User: What is the target, and where does the binder sit on it?

Target sequence: MHVKKLIITTSMALLLCSASLHSAMAFDDVNNAQGQVIQELQQQGVLSGIDGNHFAPEKDLSYAQAVTMLVNAFDLNLDTIRFIKMPVPTDMYKNAKDDAWYADALVNSYYNDVKLPQDVHPGAAITREEFAGLLMKTLESKGNFPMIKLEPVTIKDNNQLKPELQGAVQRMLHYQIAELNGDGTFHPQSAITRWDAAQWLAHSLKLMEQKGTTNADQTS

Starting binder: EEAEKRRRVEALRAEYEALLEELPPEERRRLAARNPFANINLDDMDSILMFGAGPIARLRRRIRRR

Here is the predicted structure of the unmutated complex.
């Protein structure tokens, strides 16, 4: 048996793996600023991309995709919970599928207080206000965000925003996680795009690193 | 294009399943029952490609903590 032959083969495999690890996925359907944000999310294990070089920044985000994005970004897990029987998505969501790619994410988010309506269709498009609510709920559960009296931001279309989501949207704007459109609108009932969701999430993760911890915060 | 997507999804599945083999048998069976790559539906391939790195990263962290 030739040990040198085995070593050479192993070295060639390692070199190929190293080259693959240095190859960042470049998306040809985003601008440079967007690409940098998306690359950061990829490095954190939040995103992978669709077909190697397309992000589809203007495509709608589904409820299942939104929740999975949050689960990945904030490491929502069940490590501290013991179940006699592991839950499945249809225990909480009548229109879910227990063997779907999103099944773990729906369970994990539910038991981390990131909940969808019981009658949600997981493949349907999530709105901007709904994603804002889920994002802020998740972010504020993981960091040290003291209550601060802030002057309300004027939202031109505030009357289209659900009352229970107004606080989350206000805090999101004050933290500069999102910005109003140029005309002062938020478009709360519009479907959120993949780009807007990625951008808001990236801003939230940066803010979380600056303001708090995920586990040792004694002031929560 | 579609064949490339299928190849990439299978690579994610293979990586996840290889990581499962590093777990004790009871834990392996439990996590294999919740394998996010087990049911590859054509309608779901874009979602799996976009978000499949998350479950893999979480499983790597679990193995590292052992």

Reply: The target is an SLH domain-containing protein from Paenibacillus. Its site includes a loop from Gly45 to Phe55, a helix bearing Gln65 to Asn72, and Asp75, Asp79, Trp101 and Arg194. The 66-residue minibinder meets it mainly through its third helix. All structures and outcomes here are computed predictions, with nothing measured. Each candidate is built on and compared with the reference, the best design so far.

User: What happens with leucine in place of the binder's Asp44 and glutamine in place of Arg62?

Reply: Predicted binding is much weaker. In helix 3, Leu44 still touches target Trp101 but loses the hydrogen bond to it, while Gln62 gives up a salt bridge to target Asp79. Either mutation could be responsible, and neither is kept.

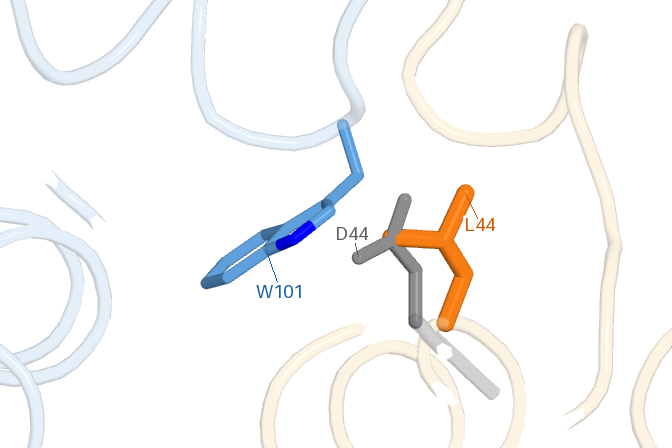
Leucine (orange) in place of Asp44 (gray), beside target Trp101 (blue). These views use one predicted model apiece and draw its polar contacts as dashes; the text follows the consensus of the predictions, so the two can differ.

User: And glutamine in place of Asp44, with arginine in place of Met50?

Reply: This candidate is predicted to bind more weakly. Gln44 shifts its hydrogen bond to the target's Asp99 backbone. Met50, in helix 3, nestles among target Leu47, Ile50, Phe55 and Arg194. Arginine loses Leu47 and Phe55 and brings its positive charge near Arg194, which probably repels it.

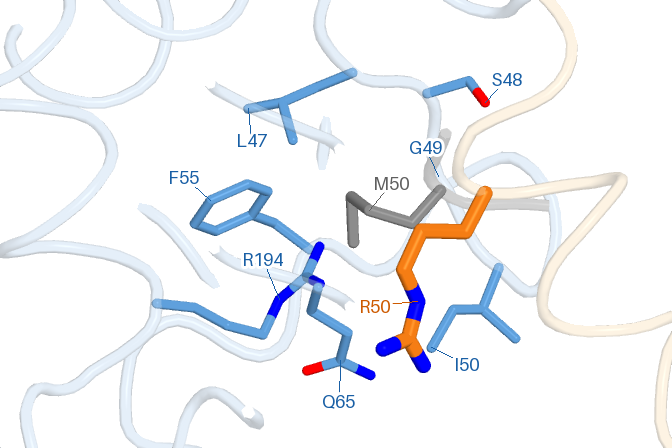
Arginine in place of Met50, with target Leu47, Ile50, Phe55 and Arg194.

User: What about tyrosine in place of Leu49, again with arginine in place of Met50?

Reply: The pair is predicted to weaken binding greatly. Both original residues hydrogen-bond to target Ser48 through their backbones. The mutated binder cannot be placed reliably, so its contacts offer no explanation.

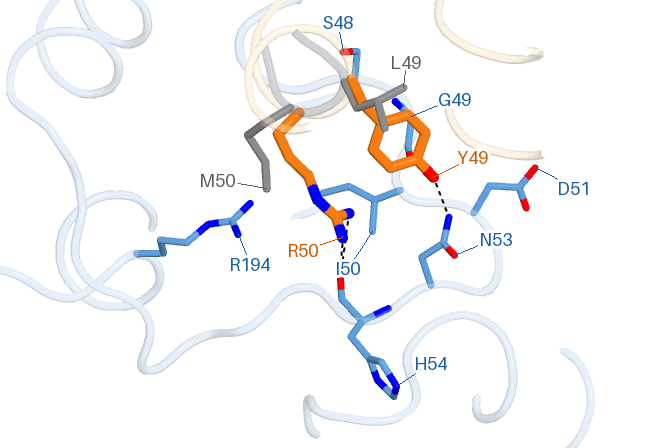
Tyrosine and arginine in place of Leu49 and Met50, with target Ser48, Ile50 and Arg194.

User: Arginine in place of Lys5 and phenylalanine in place of Gly54?

Reply: Predicted binding is about the same, so the reference stays. Arg5, in helix 1, gains a salt bridge to target Asp51. Phe54, in helix 3, covers target Gly45 through Ser48 and Asn72 but loses glycine's backbone hydrogen bond to Gly45. Gains and losses may cancel.

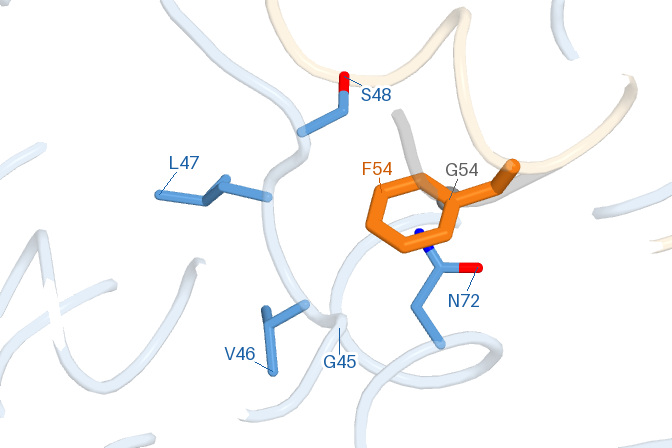
Phenylalanine in place of Gly54, with target Gly45 through Ser48 and Asn72.

User: How about tyrosine in place of Lys5 and phenylalanine in place of Asp46?

Reply: Predicted binding is weaker. Both original residues only graze the target. Tyr5 now hydrogen-bonds to target Asn53, and Phe46, in helix 3, leans against target Arg194. However, binder Met50 loses touch with target Ile50 and Arg194, and binder Gly54 loses its backbone hydrogen bond, which together may outweigh the gains.

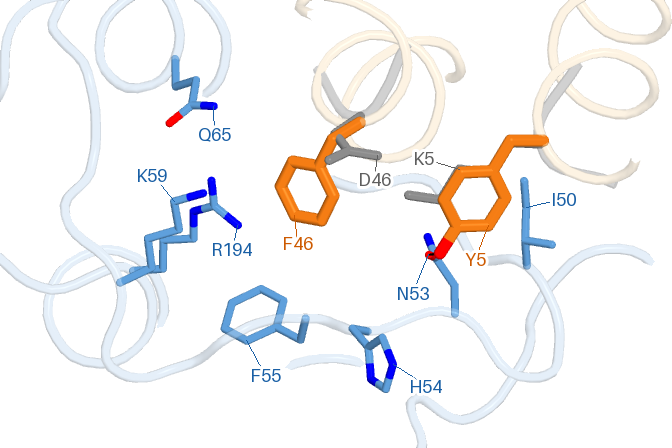
Tyrosine and phenylalanine in place of Lys5 and Asp46, with target Asn53 and Arg194.

User: Leucine in place of both Asn39 and Asp44?

Reply: This candidate is predicted to bind far more weakly, with no dependable placement on the target. In the reference, the binder's loop residue Asn39 hydrogen-bonds to the target's Asp99 backbone, and Asp44 to target Trp101. Leucine side chains can do neither, though the cause remains uncertain.

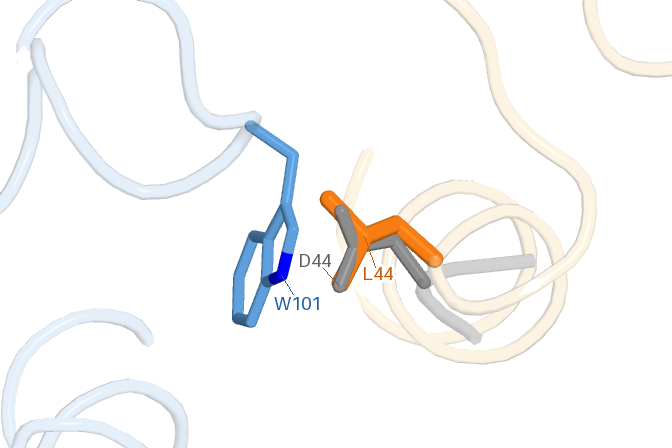
Leucine in place of Asp44, with target Trp101.

User: What do histidine in place of Arg30 and alanine in place of Ser47 do?

Reply: They leave predicted binding essentially unchanged. His30, in helix 2, makes fuller contact with target Met86. Ala47, in helix 3, loses the hydrogen bond to target Gln65 but stays against target Trp101. Binder Asp44 also loses its hydrogen bond, so neither bond looks essential.

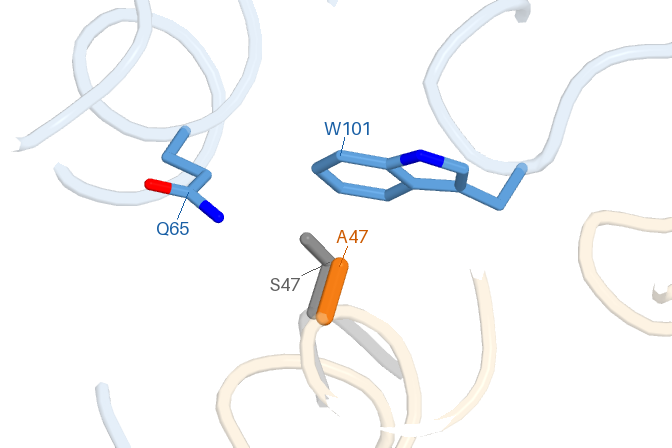
Alanine in place of Ser47, with target Gln65 and Trp101.

User: Glutamate in place of Lys5 and serine in place of Leu49?

Reply: Predicted binding hardly moves. Lys5 only brushes target Asp51, and Glu5 makes no lasting contact. Ser49 keeps the hydrogen bond to target Ser48, plausibly because that bond uses the binder's backbone.

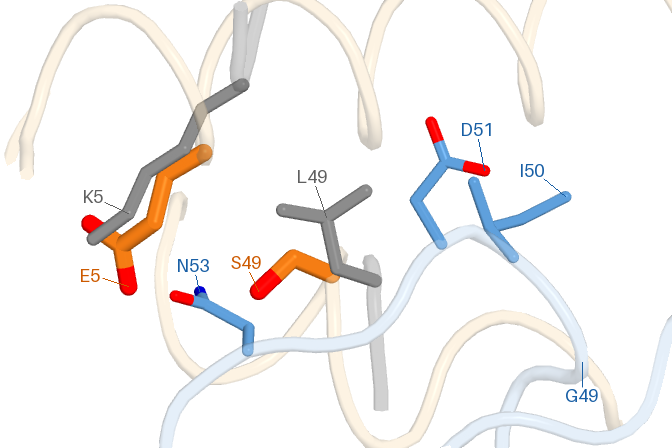
Glutamate and serine in place of Lys5 and Leu49, with target Gly49, Ile50 and Asp51.

User: And tryptophan in place of Arg34, with phenylalanine in place of Asp46?

Reply: The candidate is predicted to bind about as tightly as the reference. In helix 2, Arg34's salt bridge to target Asp104 and hydrogen bond to Asn108 disappear. Tryptophan instead spreads over target Leu78, Met86, Pro87 and Val107, perhaps an even trade. Phe46 meets target Phe55 and Arg194.

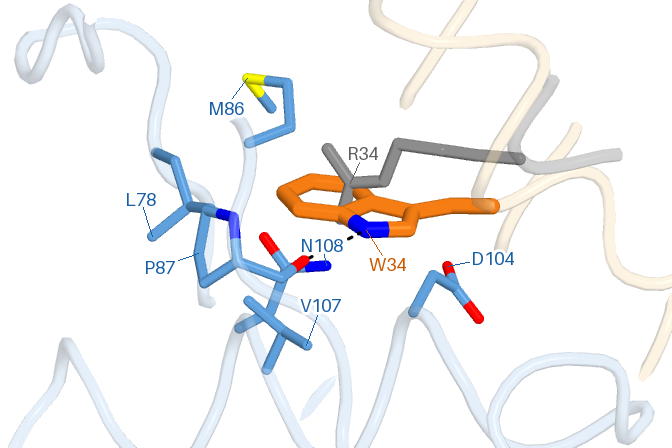
Tryptophan in place of Arg34, with target Leu78, Met86, Pro87, Asp104 and Val107.

User: Glutamate in place of Asn39 and glycine in place of Ser47?

Reply: These mutations are predicted to weaken binding. Glu39 loses the hydrogen bond to target Asp99 and may be repelled by its charge. Gly47 loses the bond to target Gln65 and, unlike alanine, most contact with target Trp101, suggesting that a small side chain is useful here.

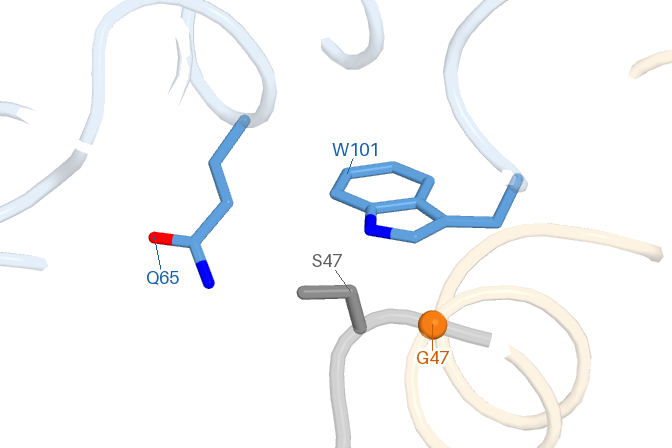
Glycine in place of Ser47, with target Gln65 and Trp101.

User: What about serine in place of Arg8 and tryptophan in place of Arg58?

Reply: Predicted binding is weaker. Ser8, in helix 1, no longer reaches target Asp51. Arg58, in helix 3, hydrogen-bonds to target Asn72 and lies against Asp75, whereas tryptophan merely skims Asp75. That polar, acidic patch probably suits arginine better.

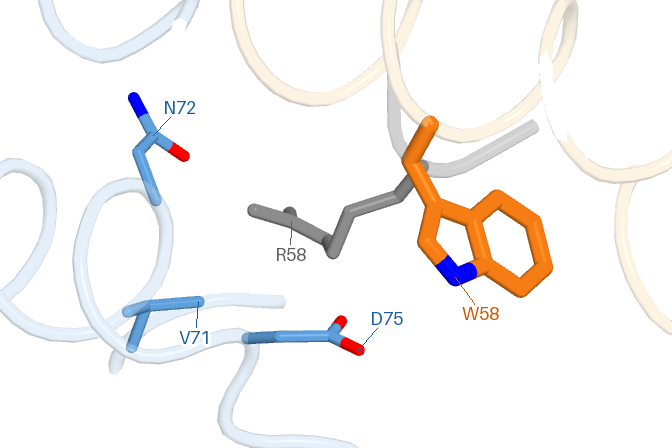
Tryptophan in place of Arg58, with target Val71, Asn72 and Asp75.

User: Aspartate in place of Ile48 and phenylalanine in place of Met50?

Reply: The binder is predicted to bind more weakly, and it shifts on the target. Asp48 bonds to target Gln65 and Arg194, while Phe50 leaves target Ile50 and Phe55 for Leu61, Gln65 and Met69. Binder positions 44 and 48 both lose target Trp101, which may cost more than the new contacts repay.

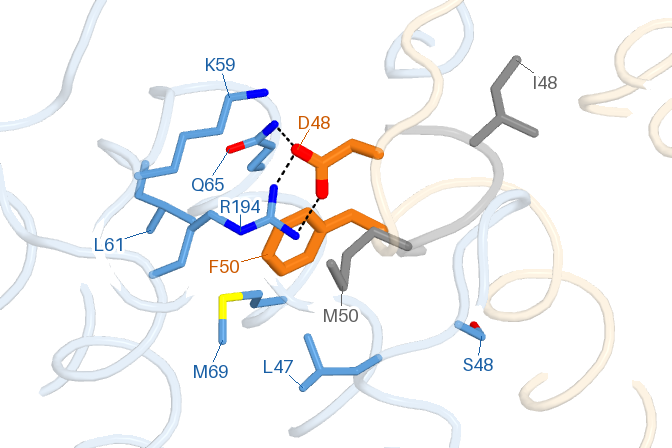
Aspartate and phenylalanine in place of Ile48 and Met50, with target Leu61, Gln65, Met69 and Arg194.

User: Leucine in place of Met45 and serine in place of Pro55?

Reply: Predicted binding is much stronger, and this candidate replaces the starting design as the reference. Direct contacts do not explain it: before and after, position 45 has no stable target partner and position 55 only grazes target Asn72. Removing proline may let helix 3 form more regularly, but neither mutation is tested alone. Elsewhere, binder Pro36 gains contact with target Trp101.

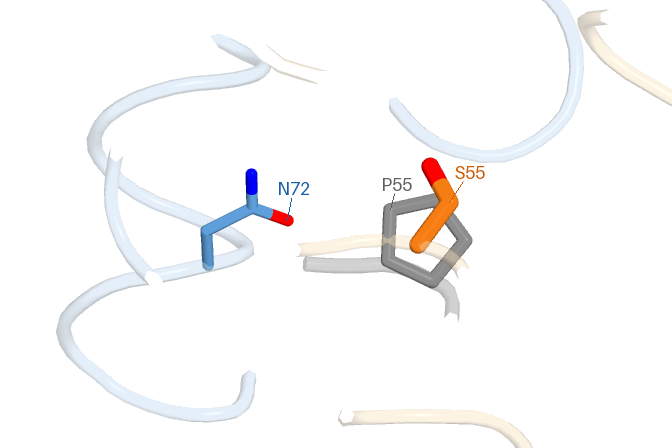
Serine in place of Pro55, with target Asn72.

User: How about tyrosine in place of Arg34 and alanine in place of Arg62?

Reply: There is little change in predicted binding, and neither is kept. Tyr34 retains a hydrogen bond to the target's Pro87 backbone and exchanges the Asp104 salt bridge for contact with target Met86 and Val107. Ala62 loses the bridge to target Asp79, which appears dispensable in this pairing.

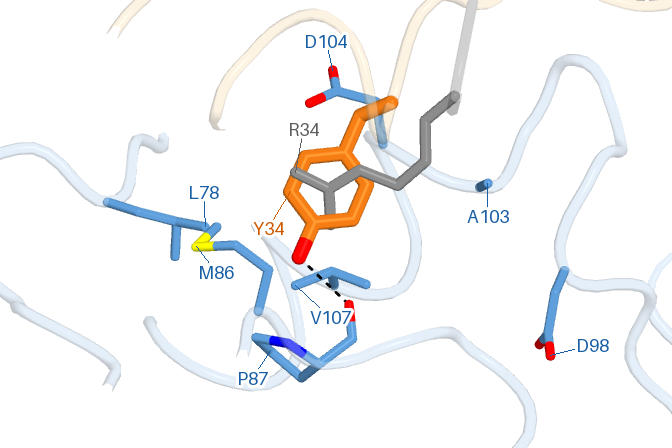
Tyrosine in place of Arg34, with target Met86, Pro87, Asp104 and Val107.

User: Glutamine in place of Asp44 and histidine in place of Phe51?

Reply: This candidate is predicted to bind much more weakly. Position 44 still touches target Trp101. Phe51, in helix 3, sits among target Leu47, Gln65, Thr68, Met69 and Trp101, and histidine loses Leu47 and Trp101. Its smaller, more polar ring probably fills this pocket poorly, though Gln44 may contribute.

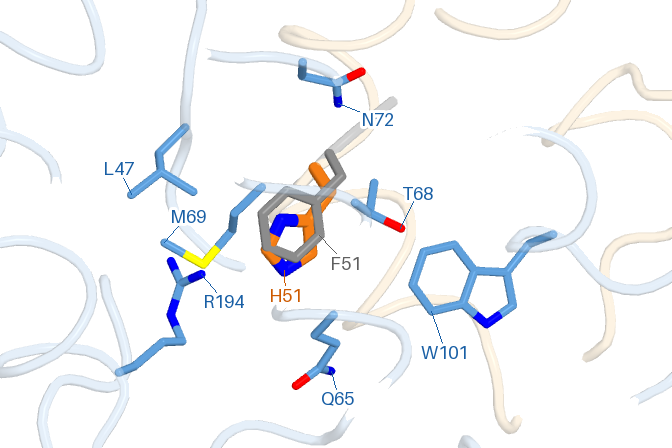
Histidine in place of Phe51, with target Leu47, Gln65, Thr68, Met69 and Trp101.

User: Methionine in place of Pro36 and leucine in place of Met50?

Reply: Together they are predicted to strengthen binding, and both enter the reference. Met36, in the binder's loop, touches target Trp101 as proline does. Leu50 keeps the backbone bond to target Ser48 and contact with Ile50 and Arg194, but loses Phe55. The contacts show no clear cause, and neither mutation can be credited alone.

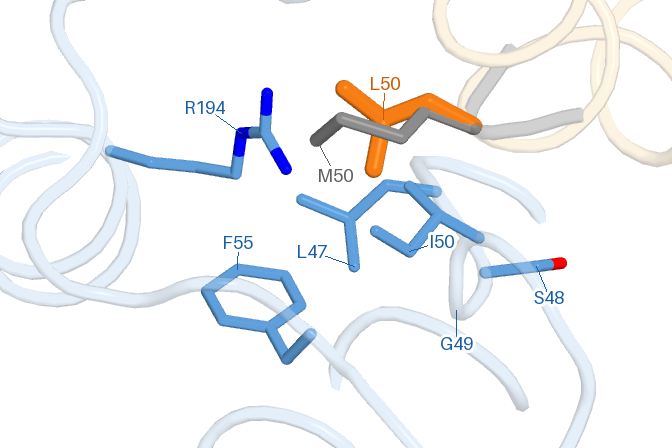
Leucine in place of Met50, with target Ser48, Ile50, Phe55 and Arg194.

User: Glutamine in place of Arg8 and lysine in place of Arg65?

Reply: Predicted binding stays about level, so the reference stands. Gln8 has only faint contact with target Asp51, and Lys65, in helix 3, loses arginine's salt bridges to target Asp75 and Asp79. These contacts seem to add little.

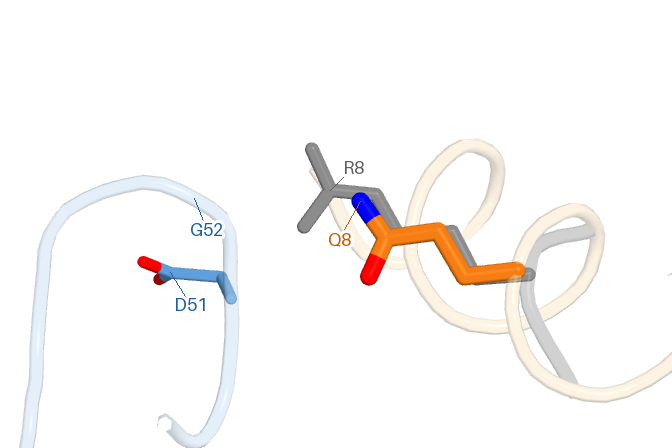
Glutamine in place of Arg8, with target Asp51 and Gly52.

User: Which design is best overall?

Reply: The one carrying Met36, Leu45, Leu50 and Ser55. It is predicted to bind much more tightly than the start, with a confidently modelled interface.

Final binder: EEAEKRRRVEALRAEYEALLEELPPEERRRLAARNMFANINLDDLDSILLFGAGSIARLRRRIRRR

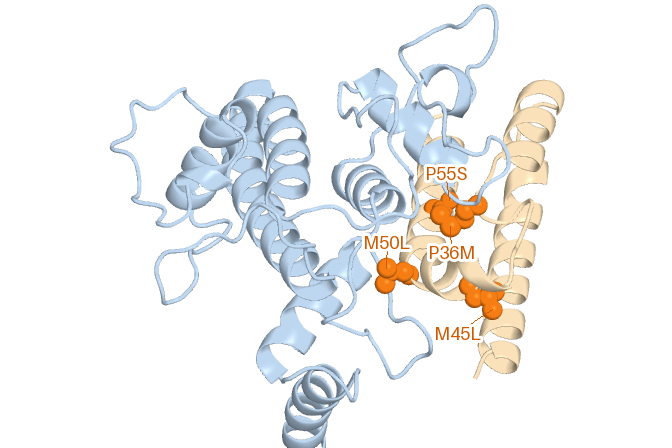
The final complex, with the target pale blue, the binder pale orange and the mutated side chains as orange spheres.

User: What does this target want from a binder?

Reply: The predictions favor a nonpolar center on helix 3: phenylalanine at binder position 51, against target Leu47, Met69 and Trp101, and leucine or methionine at 50, its backbone bonded to target Ser48. Around target Trp101, they favor binder Met36, Asp44, Ile48 and serine or alanine at 47. Binder Arg58 suits target Asn72 and Asp75, and binder Leu45 with Ser55 is favored despite little direct contact. Binder positions 34, 62 and 65 appear more tolerant.

The predictions disfavor arginine or phenylalanine at binder position 50, histidine at 51, leucine or glutamine at 44, glycine at 47, aspartate at 48 and tryptophan at 58. Because every mutation comes paired with another, each single-position preference remains an inference.